Tuning a nanobody against ribosomal protein L23A

The starting design is a 115-residue nanobody that sits against the 60S ribosomal protein L23A from Microsporidia, using all three of its CDR loops and part of its framework. The structures and binding outcomes described here are all computed, not measured.

The target sequence is: MDALKKNSGHSRNLVPKVPRNTPNDIILYALTTEKAARCMDQFNTLVFYVEKTSTKPEIKKAITELYGFKVKKVNTLINKHGKKAYVRFDEKDAALEIASRIGAI

The starting nanobody is: QLQLVESGGGLVQAGGSMRLSCAASRNIANFQVGWHRQAPGKQRELVAKIVNSLTLYADSVKGRFTISRDNTKNTVYLQMNSLKVEDTAVYYCAAPDSSSDELYWGQGTQVTVSS

Predicted starting complex, target first:
């Protein structure tokens, strides 16, 4: 139980400086392409670039904290540019509502 | 495809100021643009982001750094004041392209803060 640092996680004796785990440190950019717009419209899904080391539970929590909608499912993939997250919501039209709030549409 | 070019980095003494520029190859008025930094041996971290008129900052730079945009020049700026040695890093700008699912990164500009 010993040797914890305040920058991240309790499992480390010397915790290196990491970005704060605020939602904005995890959720970086919303995609606004035609393909992403179809995800919003057809699948109630937003597509984000997220912090590369983030996990699906962290992404889910960050999105819920930022926008207040229940997340049904998160899928991720990593490409040469970063990590993409496909975030599907439970509530009808939540993806479109959020996109409107953040100026993505 | 979108190209981003950072400039303005260099050597500065602690307590000093510096302004970085991120010039885009096409209109960025509706783009999200962010500044990230990577210190040696550390993960790249978001420093500041601008979406339309909204700005967001990492806690470590709030009150010292200001992100702004000049749409007439397709350029985003990072004004860095009260610089600290721990601000030493390569600074990158990034933006998602509106025509593809890609996230584009500049090649980076070195900022070195000496005590």
């Amino acid at each position: 139980m010993d040797a914890l640092k305040k920058n991240s996680g309790h499992s480390r004796n010397l915790v290196p400086k990491v970005p704060r785990n605020t939602p904005n440190d995890i959720i970086l950019y919303a995609l606004t392409t035609e393909k992403a717009a179809r995800c919003m419209d057809q699948f109630n899904t937003l597509v984000f670039y997220v912090e590369k080391t983030s996990t699906k539970p962290e992404i889910k929590k960050a999105i819920t904290e930022l926008y207040g909608f229940k997340v049904k499912k998160v899928n991720t993939l990593i490409n040469k540019h970063g990590k993409k997250a496909y975030v599907r919501f439970d509530e009808k039209d939540a993806a479109l509502e959020i996109a409107s709030r953040i100026g993505a549409i | 495809q979108l190209q981003l070019v950072e400039s303005g980095g260099g050597l500065v003494q602690a307590g000093g100021s510096m302004r970085l520029s991120c010039a885009a190859s096409r209109n960025i008025a509706n783009f999200q643009v962010g500044w990230h930094r990577q210190a040696p041996g550390k993960q790249r971290e978001l420093v500041a982001k601008i979406v339309n008129s909204l700005t967001l900052y990492a806690d470590s730079v709030k009150g010292r750094f200001t992100i702004s945009r000049d749409n007439t020049k397709n350029t985003v700026y990072l004004q860095m004041n009260s610089l600290k040695v721990e601000d030493t890093a390569v600074y990158y700008c990034a933006a998602p392209d509106s025509s593809s699912d890609e996230l584009y990164w500049g090649q980076g500009t070195q900022v070195t803060v000496s005590s």

Residues are numbered sequentially along each chain, not by an antibody scheme. The nanobody's Q32, H36, K49, A94, P96 and L103 gather around target Y29. To one side, CDR3 reaches target L31, T33, Y49, H81 and K84, while nanobody L46 and L56 rest on target L28 and N24, respectively. Each candidate is made by mutating the current lead, the best nanobody so far.

The first candidate carries L56D, which replaces the CDR2 leucine lying against target N24. It is predicted to bind far worse than the start, and no reliable bound arrangement emerges. Aspartate is shorter and charged, so it may give up the packing while bringing a group that is costly to remove from water.

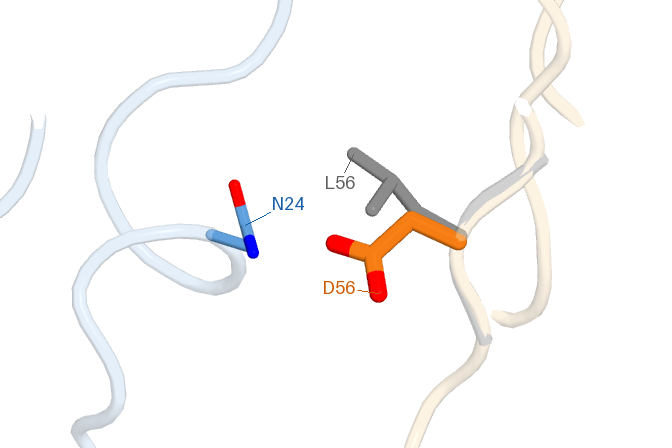
L56D laid onto the earlier pose beside target N24, with the old side chain in gray, the new one in orange and target residues in blue. Here and below, any dashes link polar atoms that lie close in one sampled model; a bond that most other predictions lack is treated as absent in the text.

G34Y puts a tyrosine in CDR1, where the glycine backbone hydrogen bonds to target Y29. Predicted binding is far weaker, and the nanobody has no clear placement. Glycine has no side chain, and a large ring here probably takes space that target Y29 needs.

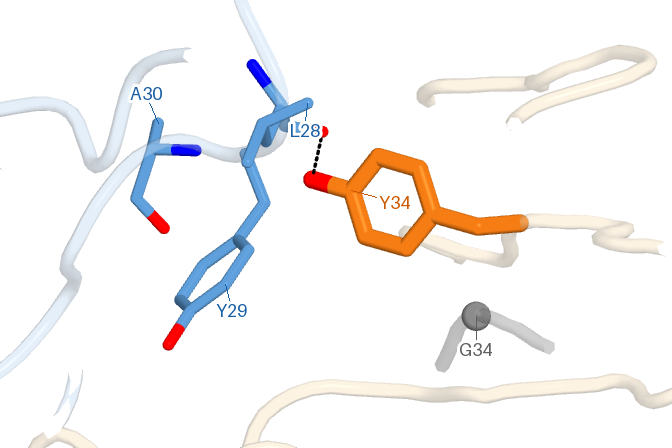
G34Y with target L28, Y29 and A30.

Also in CDR1, Q32M changes a glutamine that touches target Y29 and A30 and hydrogen bonds to the A30 backbone. This candidate is expected to be a much weaker binder, and its contacts are uncertain. Methionine has similar reach but no amide, which suggests that the hydrogen bond matters.

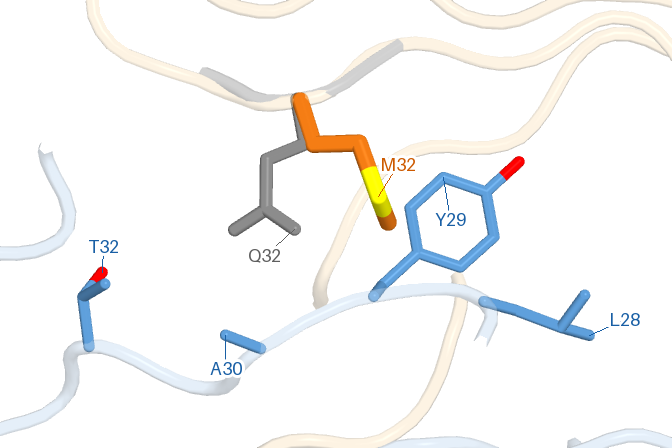
Q32M laid onto the earlier pose, with target L28, Y29, A30 and T32.

D101T and L103V come together in CDR3. D101 touches target L31, hydrogen bonds to T33 and, through its backbone, Y49, and forms a salt bridge with K84. Nanobody L103 lies against target Y29 and Y49, its backbone bonded to H81. The pair is predicted to bind far more weakly, with no dependable model of the complex. Losing the charge or shortening the leucine could each be responsible.

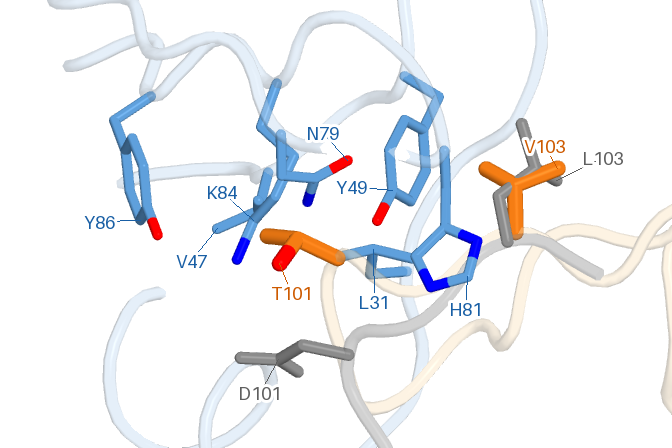
D101T and L103V laid onto the earlier pose, with target residues including L31, Y49, H81 and K84.

K49W swaps out the CDR2 lysine that runs along target Y29 and hydrogen bonds to the backbone of target L28. Predicted binding is much weaker, and the docking is unresolved. A rigid indole probably cannot follow the path by which a slender lysine reaches that backbone.

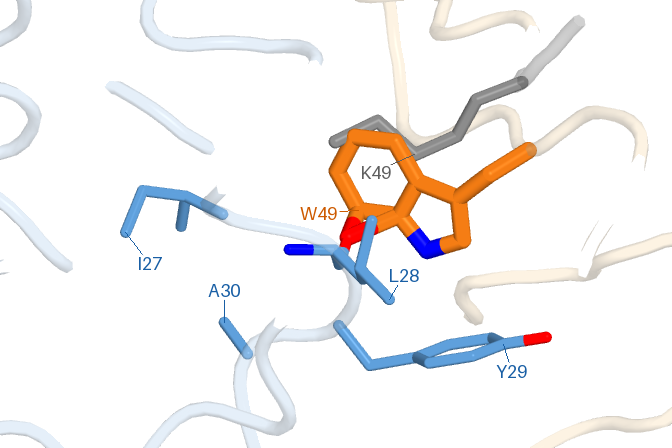
K49W with target I27, L28, Y29 and A30.

E102H alters a CDR3 glutamate that both touches and hydrogen bonds to target H81. Predicted binding is about the same, so the start remains the current lead. The histidine keeps the packing without the hydrogen bond, and nanobody D101 loses its contact with target L31 and its bond to T33. The glutamate's charge appears dispensable.

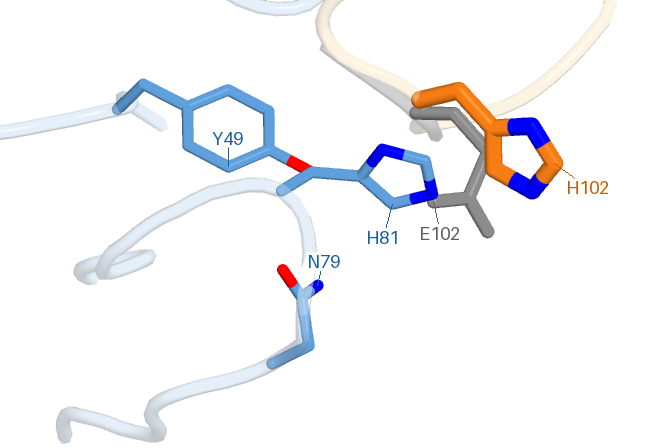
E102H with target Y49, N79 and H81.

Q32W returns to the glutamine that meets target Y29 and the A30 backbone. The candidate is predicted to bind far worse and cannot be placed with confidence. Tryptophan can donate a hydrogen bond, but from a very different shape. Together with the methionine result, this suggests a need for a slim side chain with a polar tip.

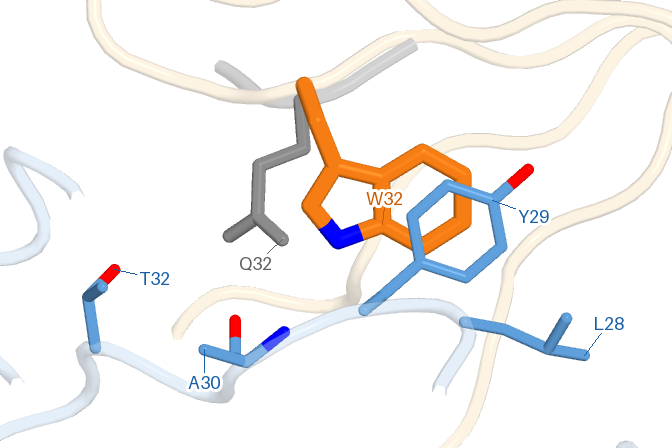
Q32W laid onto the earlier pose, with target L28, Y29, A30 and T32.

S100L enlarges a CDR3 serine that only grazes target T33. The result is expected to be a far weaker binder, with no settled position on the target. So slight a contact does not explain the loss, though leucine might disturb the shape of the loop.

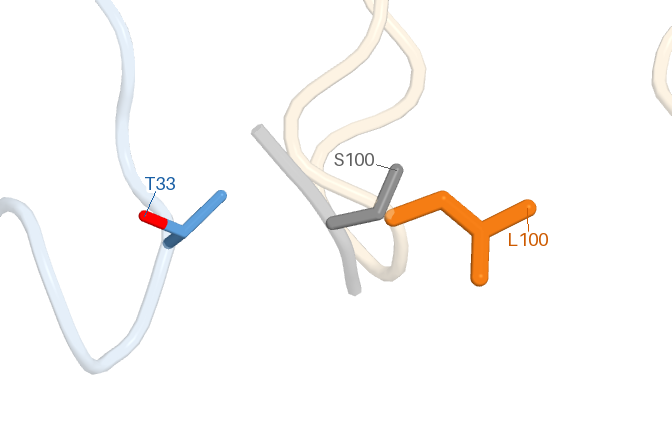
S100L with target T33.

Next door, S99E changes another serine that just brushes target T33. This candidate is predicted to bind better and becomes the current lead. The glutamate makes the same marginal contact, so the contacts offer no explanation. Longer-range attraction to a lysine-rich target is one possibility.

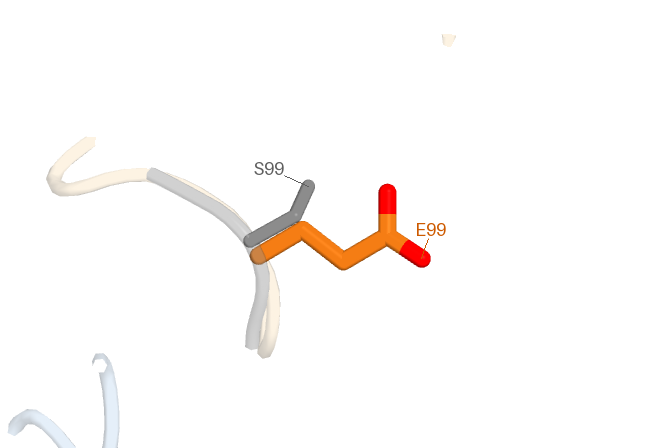
S99E, with no target residue close enough to be drawn.

With S99E carried forward, A94K and L103I alter two CDR3 residues that lean on target Y29. The leucine also meets target Y49 and bonds to H81 through its backbone. Predicted binding is far weaker than for the current lead, and no trustworthy complex results. A long, charged lysine may not fit an alanine's space, and isoleucine branches closer to the backbone than leucine, but the effects cannot be separated.

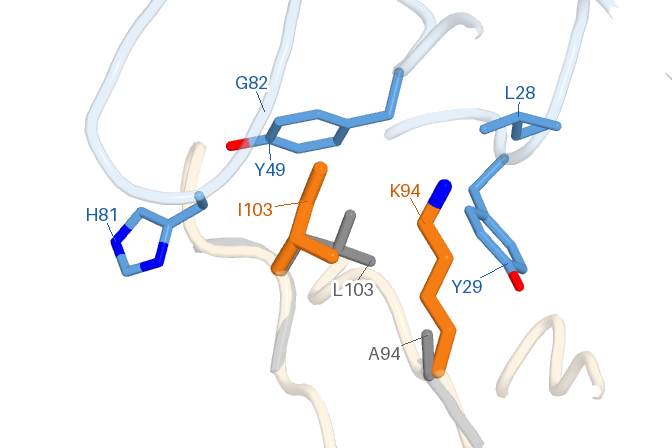
A94K and L103I laid onto the earlier pose, with target L28, Y29, Y49, H81 and G82.

P96Y replaces the CDR3 proline resting against target Y29. It is predicted to bind much more weakly, leaving the new contacts unknown. A tyrosine ring may be too large or too rigid for the space beside target Y29.

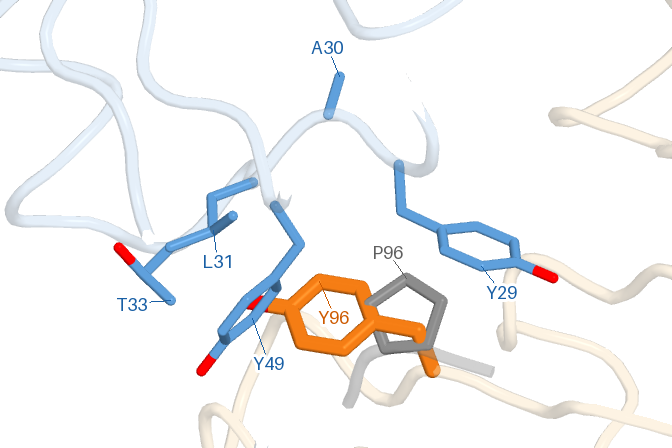
P96Y with target Y29, A30, L31, T33 and Y49.

K49F revisits the CDR2 lysine, which in the current lead lies along target Y29 and hydrogen bonds to the backbones of target I27 and L28. This candidate is expected to be a much weaker binder and finds no convincing fit. Phenylalanine's side chain cannot donate those bonds, and any aromatic packing seems unable to compensate.

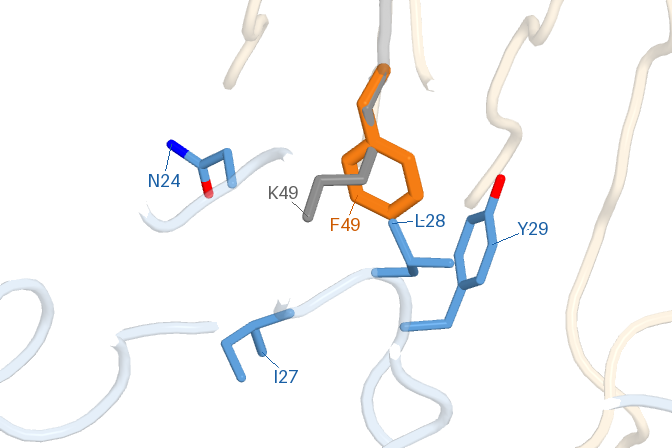
K49F laid onto the earlier pose, with target N24, I27, L28 and Y29.

K49W is now made alongside S99E, removing the same lysine from target I27, L28 and Y29. Once again predicted binding is far weaker, with the placement in doubt. The two aromatic replacements point to the same likely requirement, a flexible chain that can reach backbone carbonyls.

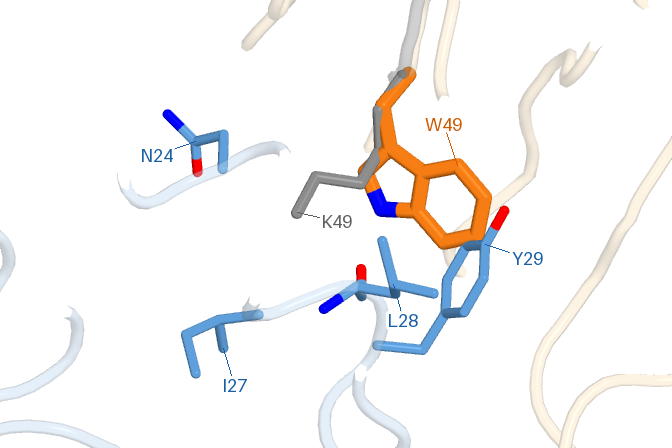
K49W laid onto the earlier pose, with target N24, I27, L28 and Y29.

P96L and S98N change the proline on target Y29 and a CDR3 serine that skims target T32 and T33. The pair is predicted to bind far more tightly, and both mutations join S99E in the current lead. Nanobody L96 touches target Y49 as well as Y29, and nanobody N98 hydrogen bonds to target T32. Leucine may fill a gap that tyrosine could not fit, while asparagine reaches farther than serine, but neither can be credited alone.

The rest of the interface shifts too. Nanobody L46 now meets target N24 and makes a backbone hydrogen bond to target D25, although nanobody E45 comes near that aspartate's like charge. Nanobody Q32 stops packing against target A30, G34 loses its bond to target Y29, and L56 leaves target N24.

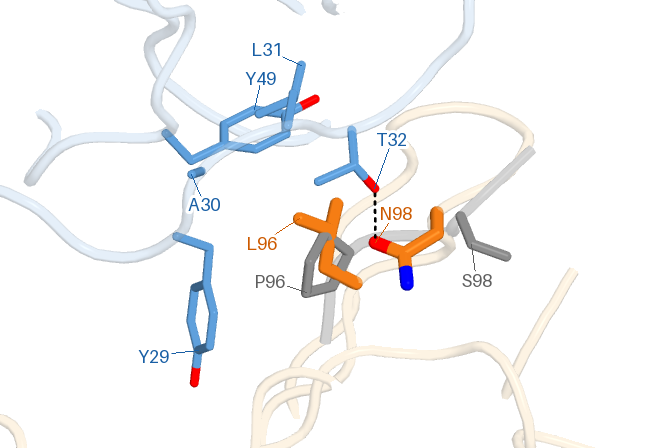
P96L and S98N with target Y29, A30, L31, T32 and Y49.

D101Y replaces the aspartate that, in the current lead, touches target L31, bonds through its backbone to target Y49 and pairs with target K84. The candidate is predicted to bind far worse, and its bound position is unclear. Tyrosine removes the charge and adds bulk. A preference for a small acidic residue would also fit the earlier candidate containing D101T.

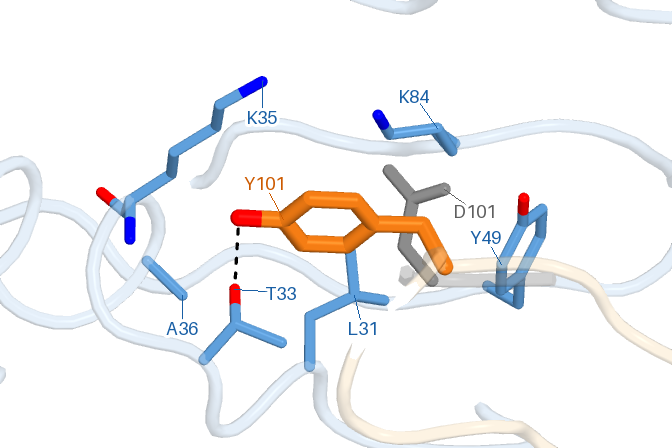
D101Y with target L31, T33, K35, A36, Y49 and K84.

S53T adds a methyl group to a CDR2 serine that has no consistent contact with the target. Predicted binding is essentially unchanged, and the mutation is not kept. Threonine finds no lasting partner either, which probably explains the lack of effect.

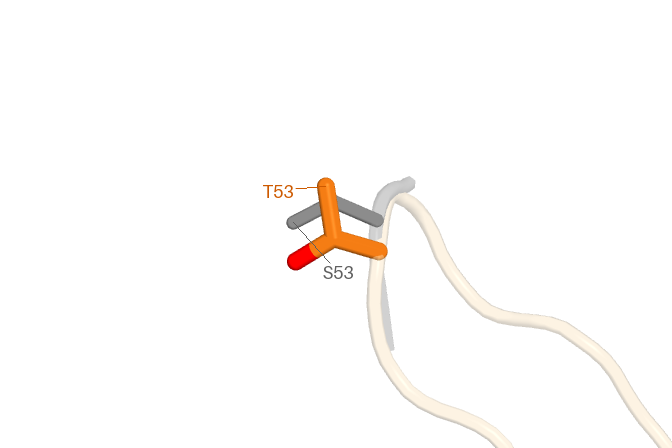
S53T, with no target residue near enough to be drawn.

L54G removes the CDR2 side chain that lies against target I102. Predicted binding is stronger, and this candidate becomes the current lead. The glycine makes no stable contact itself, but nanobody G34 regains its bond to target Y29, V51 settles against the same tyrosine, and Q43 meets target N21. Nanobody N52 loses a hydrogen bond to the backbone of target G103. A smaller, more flexible residue may let the nanobody seat itself differently.

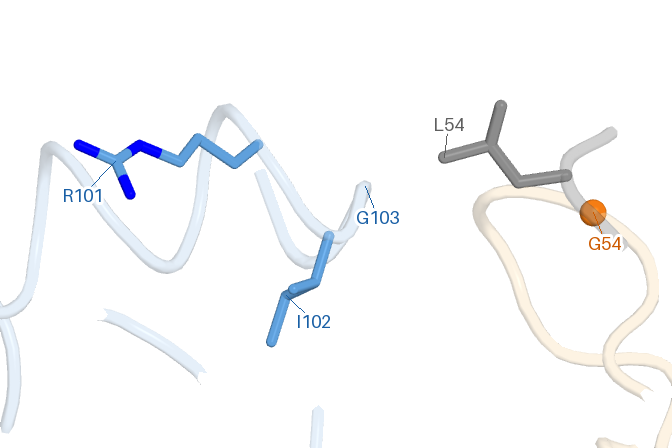
L54G with target R101, I102 and G103.

N52Q lengthens the CDR2 asparagine that touches target G103. It is predicted to bind about as well as the current lead and is not carried forward. The glutamine keeps that contact and hydrogen bonds to target T32, while nanobody S53 gains a backbone-to-backbone bond with target I102. These bonds may only repay the cost of shedding water and ordering a longer side chain.

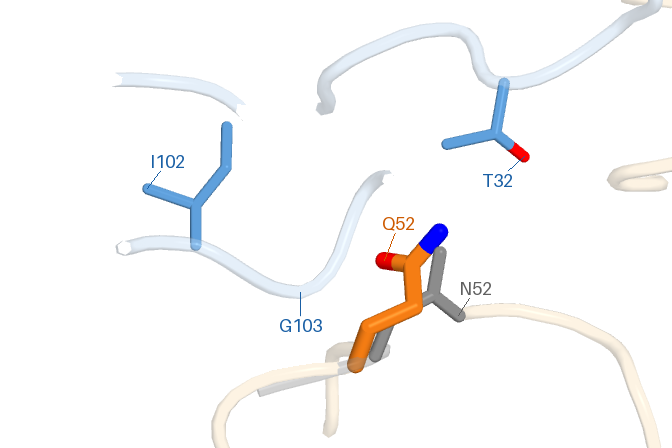
N52Q with target T32, I102 and G103.

The best design overall carries L54G, P96L, S98N and S99E. It is predicted to bind far better than the start, and its interface is modelled with confidence.

Its sequence is: QLQLVESGGGLVQAGGSMRLSCAASRNIANFQVGWHRQAPGKQRELVAKIVNSGTLYADSVKGRFTISRDNTKNTVYLQMNSLKVEDTAVYYCAALDNESDELYWGQGTQVTVSS

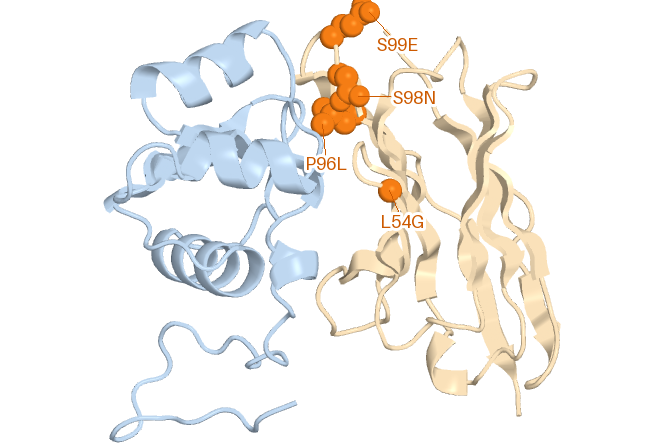
The whole final complex, with the target in pale blue, the nanobody in pale orange and the side chains that differ from the start as orange spheres.

The predictions favor a binder that closely surrounds target Y29 and extends onto target Y49. On the nanobody, that means glycine at 34 to leave room, H36 to hydrogen bond to target Y29, and aliphatic packing from V51, A94, L96 and L103, though the evidence for the last three comes from paired mutations. They also favor slim polar side chains that reach the target's backbone, with nanobody Q32 bonding to target A30 and nanobody K49 to target L28.

Around this core, the favored CDR3 has a small acidic D101 against target L31 and T33, an amide at 98 for target T32, and glutamate at 99 for reasons the contacts leave open. Either glutamate or histidine at 102 can face target H81, and in CDR2 glycine is preferred to leucine at 54. The predictions argue against aromatic rings at nanobody positions 32, 34, 49, 96 and 101, and against methionine at 32, aspartate at 56 and leucine at 100. They favor leaving room for the target's own tyrosines while keeping the hydrogen bonds to the backbone beside them.